# Reading a nanobody interface on Theileria ATP11, one change at a time

The target is the ATP11 protein of the parasite Theileria annulata, possibly just one domain of it. The binder is a nanobody, a small antibody domain that meets its target mainly through three loops, CDR1, CDR2 and CDR3. Every structure and every effect described here is computed by a model that predicts how the two chains fit together; nothing has been measured.

Target sequence: MLLSGIRYSLNNIKLNDIMKLQLLKKLSSKDIIEIWKSKNNEKIYSTVMNSEKYMKIKTNSKICKNFIIPIKFNENYYNIFLQFNEKIILFTSLDYIHKFGIKNTNPIIYMTFYDELVKTHDLILLRTNILNNHLNKLQVINLIENTLKFYLDFNLFQWVKLFNLNPKQFNYKQYLNQNKHIFNI

Starting design: QVQLQESGGGLVQAGGSLRLSCAASGRTFGLGAMGWFRQAPGKEREFVAAITRILDTTYDADSVKGRFAISRDNAKNTVYLQMNSLKPEDTAVYYCAAVRGFFSPDTLRRADYWGQGTQVTVSS

Computed backbone of the complex, before any changes:
């Protein structure tokens, strides 16, 4: 099920909108990575991946667009709902969805995949924008790592498939308990 | 179920460089992060650097920032610590560590998996 009610710009964000693509194409992968990662700050998490990982995520996310990842917050768990929308992952609080409804929920974080350099450099540029102060950057890094781990690992992806394709069989308590080591709970 | 083996330590003059390696074997895909700690005689173990499993995001301690660089071999479960501009105070046993879950310097300090250590000695 697509959660199309989350408020954000529906325009595709292309790499050329934020960088001079023609100039980047003249550089080596190493130089591009260095420049890209230099743009990190407290609200921006910029990193890279290769085509192999990207193609697995792209394939799996076309089938399974939605998932939840718990983040420990004080003595409780904060459930992050995520939704793939083409080359963007939107993240928001499940509590916000429950309290305000999906149509009134803004993302707290979004991540963009820029694949314009995949054929020339075997390089995908990733940028995560942190839109509020709910999560600190280390928590965001771990959220992204866990999200991608669930979409890349065959065994973990079975949870994602269950959530999307057989939701009545998805048991959150079992999900949390069997993956405690991943969530540090 | 995960075994970590360090190599590359040794004796080097101040200002020199060394590259440490940590080979991971066993059920390594489940790891969340790997990193390096060091312990000088009579001191507590100190965080040095870490790298995340999926996206290779790195985190360096302030004491080594700009001088040490952690990296990963994309095809192997091997993590490297490039150590440049070495100082006598960098002398320590360097340990590789790994965690399965959430990364922070605190969670890596209490990691389930540790190597045996490799000695780095920096002479003046």
């Amino acid at each position: 099920m697509l959660l199309s009610g989350i408020r954000y710009s529906l325009n595709n964000i292309k790499l050329n909108d934020i960088m001079k693509l023609q100039l980047l194409k003249k550089l080596s992968s190493k130089d591009i990575i260095e420049i890209w990662k230099s743009k990190n700050n407290e609200k921006i998490y910029s990193t890279v991946m290769n085509s192999e990982k990207y193609m697995k995520i792209k394939t799996n996310s076309k089938i399974c667009k939605n998932f939840i990842i718990p983040i420990k917050f004080n003595e409780n768990y904060y459930n992050i709902f995520l939704q793939f929308n083409e080359k963007i992952i939107l993240f928001t609080s499940l509590d916000y969805i429950h309290k305000f409804g999906i149509k009134n929920t803004n993302p707290i974080i979004y991540m963009t995949f820029y694949d314009e350099l995949v054929k020339t450099h075997d390089l995908i540029l990733l940028r995560t924008n942190i839109l509020n102060n709910h999560l600190n950057k280390l928590q965001v890094i771990n959220l992204i790592e866990n999200t991608l781990k669930f979409y890349l690992d065959f065994n973990l992806f079975q949870w994602v498939k269950l959530f999307n394709l057989n939701p009545k069989q998805f048991n959150y308590k079992q999900y949390l308990n069997q993956n405690k080591h991943i969530f540090n709970i | 179920q995960v075994q970590l083996q360090e190599s590359g330590g040794g004796l080097v003059q101040a200002g020199g460089s060394l590259r440490l390696s940590c080979a991971a074997s066993g059920r390594t895909f489940g790891l969340g992060a790997m990193g390096w700690f060091r312990q000088a005689p009579g001191k507590e173990r100190e965080f040095v650097a870490a790298i995340t499993r999926i996206l290779d995001t790195t985190y360096d301690a302030d004491s080594v920032k700009g001088r040490f660089a952690i990296s990963r071999d994309n095809a192997k479960n091997t993590v490297y610590l490039q150590m440049n501009s070495l100082k006598p105070e960098d002398t320590a046993v360097y340990y590789c560590a790994a965690v399965r879950g959430f990364f922070s310097p605190d969670t890596l300090r209490r990691a389930d998996y540790w190597g045996q250590g490799t000695q780095v000695t920096v002479s003046s």

Residues are numbered sequentially along each chain. In the starting model, CDR2 sits at the centre. Binder I54 lies against a target helix, touching E145, L148, K149 and L152, while binder L55 reaches a greasy patch formed by Y45, T47, M49, L126 and L148. Binder T57 hydrogen-bonds to Y45. CDR3 covers one side, with F102 and F103 near L138 and N142, and R100 at H181. CDR1 adds F29, against K149 and D153.

Each mutant below is compared with the best design so far, and its changes are kept only if it is predicted to do better.

## L55->H

If the L55->H mutant were built, would it beat the best design so far at binding ATP11? Probably not; it is predicted to fall far short. Leucine fills the patch between the target's strands and helix, and its backbone hydrogen-bonds to E145. With histidine, the model no longer settles on a reliable placement for this residue. A likely reason is that a polar ring suits such a greasy patch poorly.

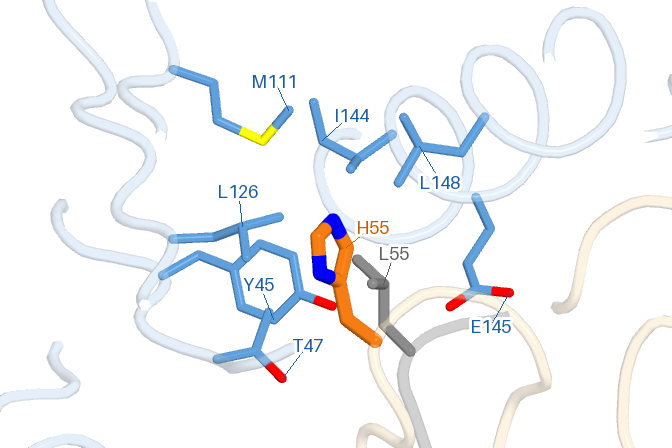
L55->H in CDR2, with the old side chain gray, the new one orange and target residues including Y45, T47, L126 and L148 blue, the mutant laid onto the earlier design's pose. In every panel, a dashed line is a polar contact in that particular model; the text counts only contacts that most of the models share.

## G32->V with L55->M

Would G32->V in CDR1 and L55->M in CDR2, made together, leave the nanobody binding any differently? Yes, far more weakly, by prediction. Yet M55 looks well placed: it still touches T47, L126 and L148, adds I141 and I144, and its backbone hydrogen-bonds to both T47 and E145. V32, like G32, makes only slight contact with the target. The contacts don't explain the drop, and the pair can't show which change causes it.

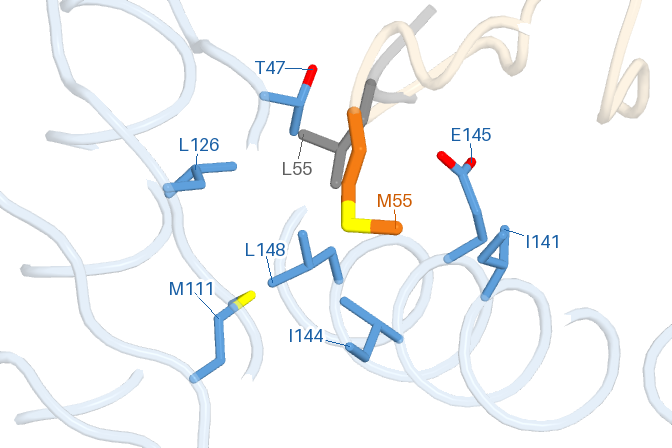
L55->M in CDR2, beside target residues T47, L126, I141, E145 and L148.

## R100->E

Take the R100->E mutant: does predicted binding drop? No, it holds about steady. R100, in CDR3, both hydrogen-bonds to and rests against the target's H181. E100 loses the hydrogen bond but stays against the same histidine. Even reversing the charge costs little here, which suggests that the arginine's hydrogen bond isn't essential in this design.

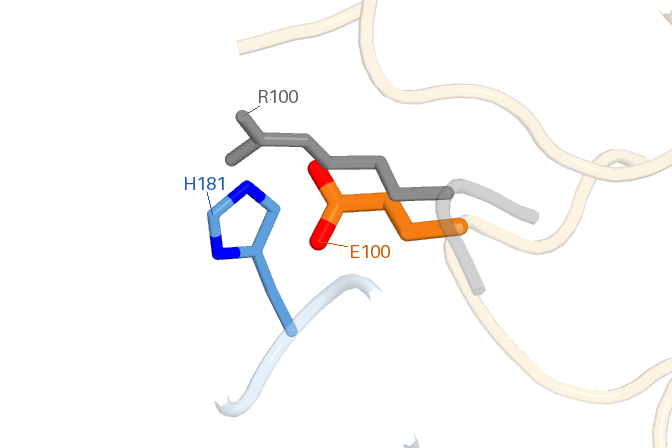
R100->E in CDR3, beside target residue H181.

## R100->T with S104->M

Would a mutant carrying R100->T and S104->M, both in CDR3, beat the best design so far? Probably not; it is expected to be far worse. T100 keeps a hydrogen bond, now from its side chain to the backbone of H181, and M104 gains contact with L138, which S104 scarcely reaches. Binder F29 loses its contact with D153, a small change beside so large a drop. The contacts leave the result largely unexplained, and neither change can be blamed alone.

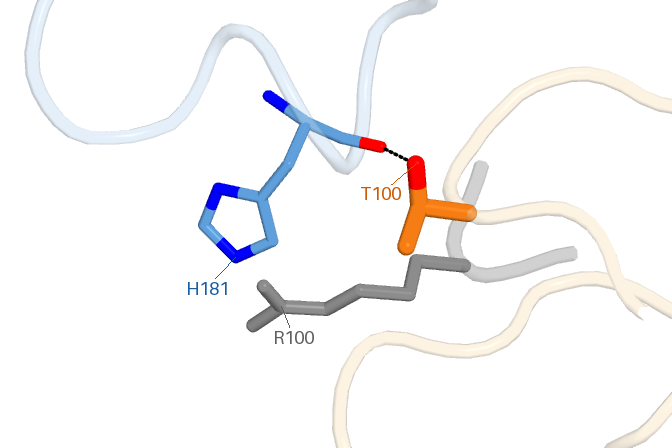
R100->T in CDR3, beside target residue H181.

## F102->L with T107->K

Would F102->L and T107->K, again both in CDR3, alter how the nanobody binds? Yes, it is predicted to bind more strongly, so both changes carry forward. F102 rests on L138, N142 and N184. L102 sits against I141 and N142 instead, and its backbone pairs with that of N184. K107 makes no lasting contact with the target. Perhaps the smaller leucine lets the loop settle closer to N184, but the two changes arrive together, so the gain can't be assigned to either.

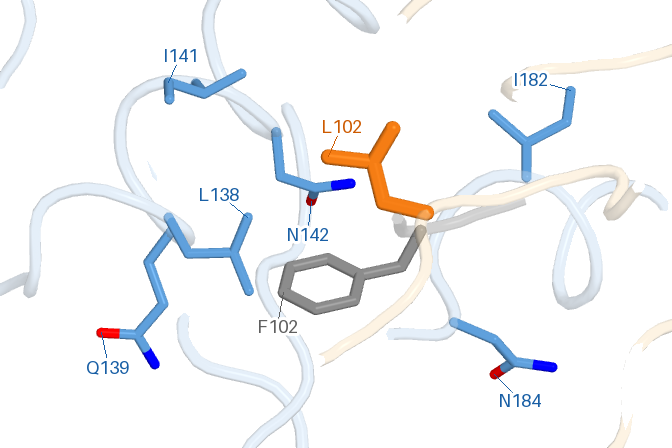
F102->L in CDR3, beside target residues L138, I141, N142 and N184.

## R53->F

With R53->F in CDR2, does predicted binding drop? Yes, and by a lot. Arginine and phenylalanine alike come only lightly near the target's K53 and E145. Nearby, binder L55 gives up M49 and regains Y45. One possible reason is charge: arginine can favor the acidic E145, and phenylalanine can't. With such light contact on both sides, that remains a tentative reading.

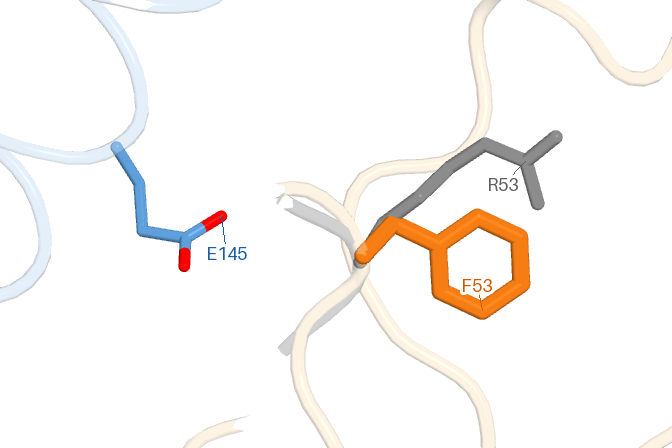
R53->F in CDR2, beside target residue E145.

## L55->S

Would the L55->S mutant outdo the best design so far? Probably not; the prediction is far worse binding. In the current best, L55 lies against T47, M49 and L148, and its backbone hydrogen-bonds to T47 and E145. Serine leaves the model without a dependable placement here. It is small and polar, so it probably can't fill the space that leucine fills.

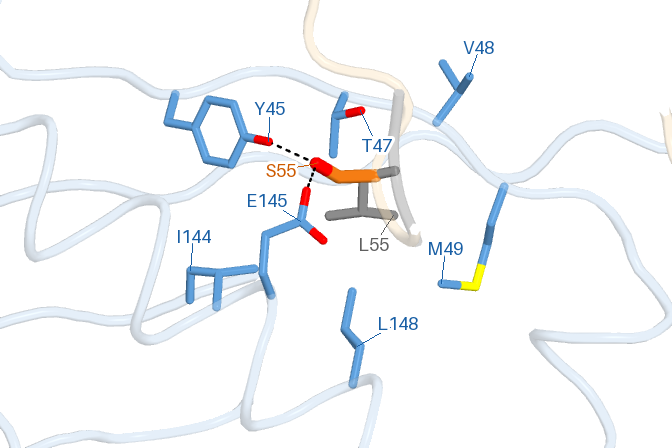
L55->S in CDR2, beside target residues Y45, T47, M49, E145 and L148.

## R109->P

Does R109->P, late in CDR3, change the predicted binding? Yes, for the better, and the change is kept. Oddly, it removes a contact: R109 rests on the target's I185, while P109 has no lasting contact at all. The contacts therefore don't account for the gain. Proline is a rigid residue, so an effect on the loop's own shape is conceivable, but the model's contacts can't confirm it.

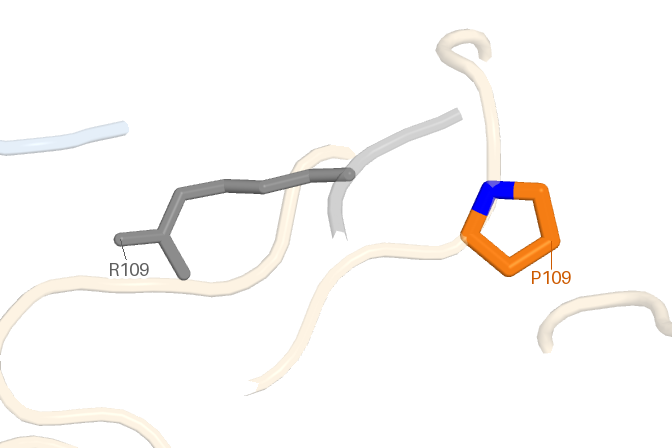
R109->P in CDR3, with the old binder laid onto the new pose and no target residue close enough to draw.

## D106->P

A second proline, D106->P, goes in three positions earlier. Does predicted binding drop? Yes, heavily. D106 has no steady contact with the target, so no lost partner explains this. With P106, the model can't place this part of the loop reliably. Proline restricts the backbone, and that may disturb the loop here, whatever it does at 109.

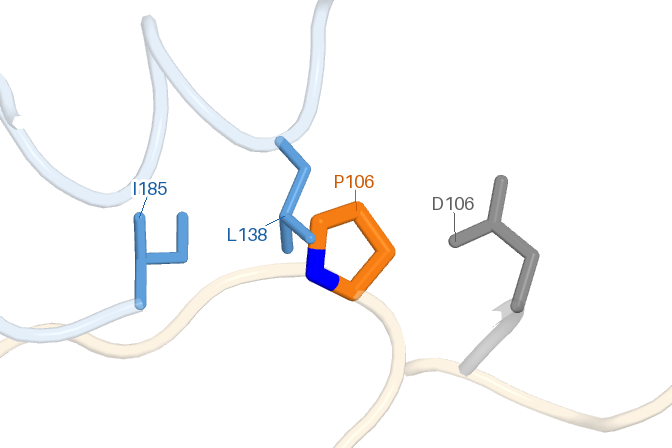
D106->P in CDR3, near target residues L138 and I185, with the mutant laid onto the earlier design's pose.

## R100->L

Would R100->L beat the best design so far? Probably not; the two are predicted to be about even. R100 now only rests against H181, without a hydrogen bond, and L100 does the same. Swapping a charged side chain for a greasy one makes little difference, presumably because contact with the histidine survives.

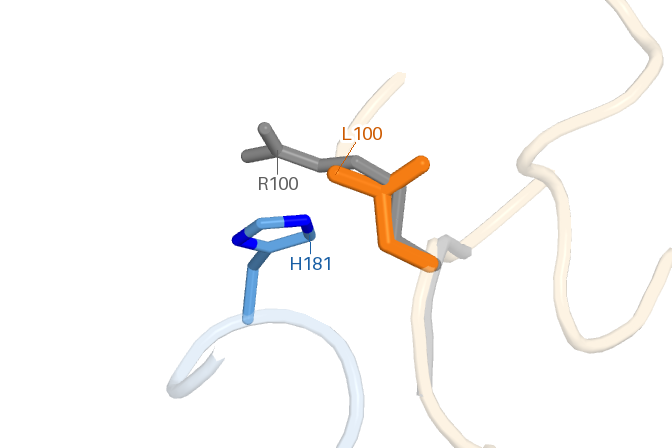
R100->L in CDR3, beside target residue H181.

## L31->E

Would L31->E in CDR1 shift the binding? No, the prediction is essentially unchanged. Residue 31 meets the target through its backbone, which hydrogen-bonds to K149, and E31 keeps that bond. The backbone pairing between binder G101 and H181 disappears, without a visible cost. Since the side chain isn't what makes the contact, its identity seems to matter little.

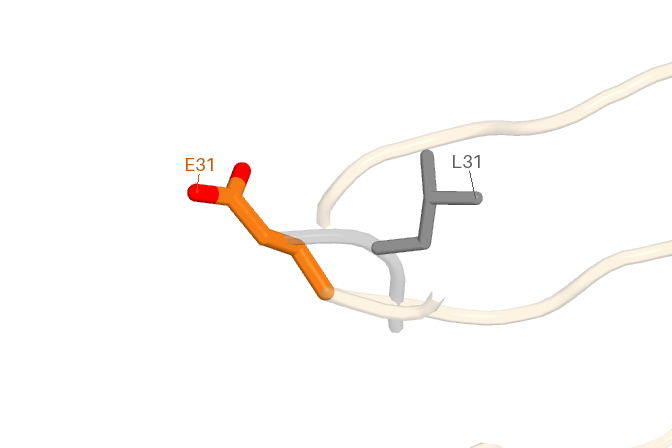
L31->E in CDR1, with no target residue close enough to draw.

## I54->K with D56->Q

Put I54->K and D56->Q into CDR2 together: does predicted binding drop? Yes, by a wide margin. I54 lies along the helix against E145, L148, K149 and L152, while D56 only grazes E145. In the mutant, neither residue gets a trustworthy placement. Lysine would bring a positive charge to a greasy spot near the target's own K53 and K149, a plausible source of trouble, though D56->Q may contribute.

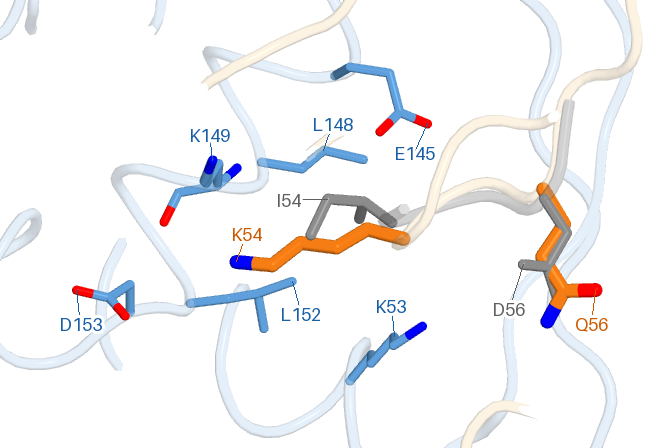
I54->K and D56->Q in CDR2, near target residues K53, E145, L148, K149 and L152, with the mutant laid onto the earlier design's pose.

## R100->E with K107->T

R100->E returns, now with K107->T. Would this mutant beat the best design so far? Probably not; it is predicted to be far worse. E100 still rests against H181, and K107 loses only a slight contact with I185. The same glutamate was about neutral in the starting design, which had threonine at 107. The surroundings evidently matter, but the contacts don't show how.

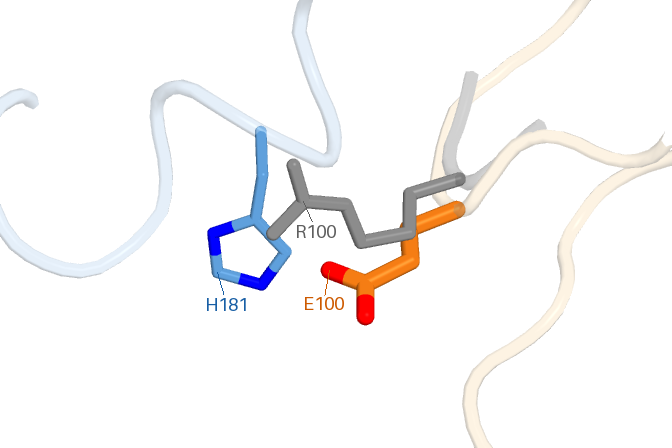
R100->E in CDR3, beside target residue H181.

## D56->P with T57->H

Do D56->P and T57->H, neighbors in CDR2, affect the binding? Yes, they are predicted to weaken it greatly. T57 hydrogen-bonds to Y45 and touches I141; H57 keeps both contacts but loses the hydrogen bond. P56 trades a light touch on E145 for a backbone hydrogen bond to K37. The lost bond may contribute, as may a rigid proline in this loop, and the pair can't separate them.

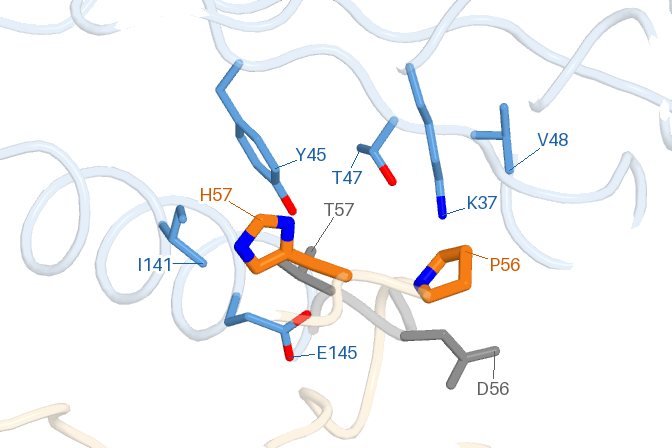
D56->P and T57->H in CDR2, beside target residues K37, Y45, I141 and E145.

## F103->I

Now F103->I in CDR3. Does predicted binding drop? Yes, sharply. F103 only brushes L138, and I103 has no steady contact. The larger shift is next door, where L102 loses I141 and its backbone pairing with N184, and touches E145 instead. Isoleucine is smaller and not aromatic, so F103 may matter mostly by helping to hold its neighbor in place.

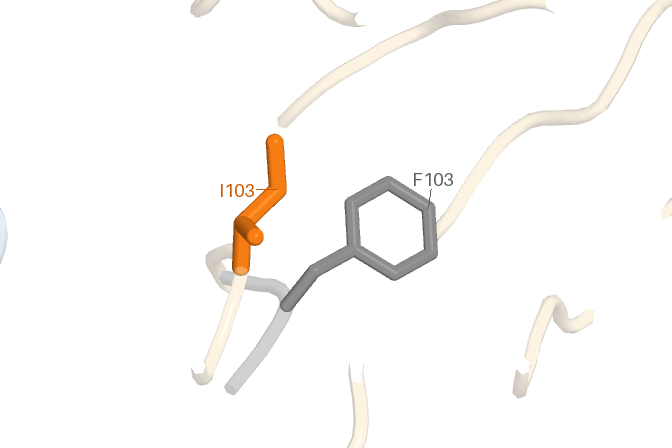
F103->I in CDR3, with no target residue close enough to draw.

## L102->M

Would L102->M improve on the best design so far? Probably not; it is predicted to be worse, though not drastically. L102 touches I141, N142 and I185, and its backbone pairs with N184. M102 keeps I141 and N142 but loses the other two. Methionine is also greasy, but longer and more flexible, so it may simply fit this spot less neatly.

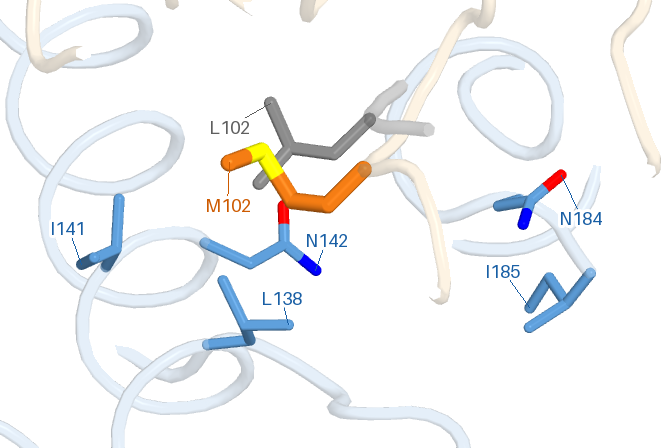
L102->M in CDR3, beside target residues I141, N142, N184 and I185.

## The final design

The best design overall carries F102->L, T107->K and R109->P, and is predicted to bind far better than the starting one.

Final design: QVQLQESGGGLVQAGGSLRLSCAASGRTFGLGAMGWFRQAPGKEREFVAAITRILDTTYDADSVKGRFAISRDNAKNTVYLQMNSLKPEDTAVYYCAAVRGLFSPDKLPRADYWGQGTQVTVSS

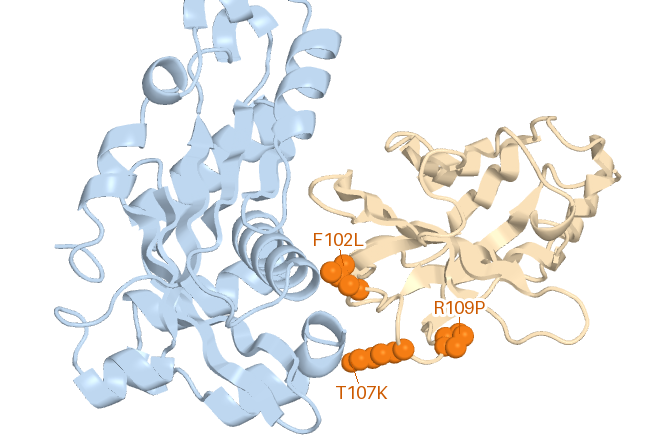
The whole complex, with ATP11 in pale blue, the nanobody in pale orange and the side chains that differ from the start as orange spheres.

## What this target wants from a binder

The predictions favor a greasy CDR2 center. Position 55 wants leucine, set among T47, M49, L126 and L148: histidine and serine each fail alone, and methionine fails alongside G32->V. Position 54 appears to want a greasy side chain along the helix, and lysine looks risky there, though it was tried only with D56->Q. Keeping R53 is favored over phenylalanine, and T57, with its hydrogen bond to Y45, is worth preserving.

In CDR3, leucine at 102 is favored over methionine, and probably over phenylalanine, though that comparison also includes T107->K. F103 is better kept than replaced by isoleucine. Position 100 is more forgiving: glutamate and leucine each come out about even alone, in different versions of the design, but both paired changes there do badly. Position 31 tolerates glutamate, since its backbone makes the contact.

Proline depends on its place: favored at 109, strongly disfavored at 106, and suspect at 56, where it was tried only with T57->H. The broader lesson is that a contact count alone can mislead, because R109->P loses a contact and is still predicted to improve binding.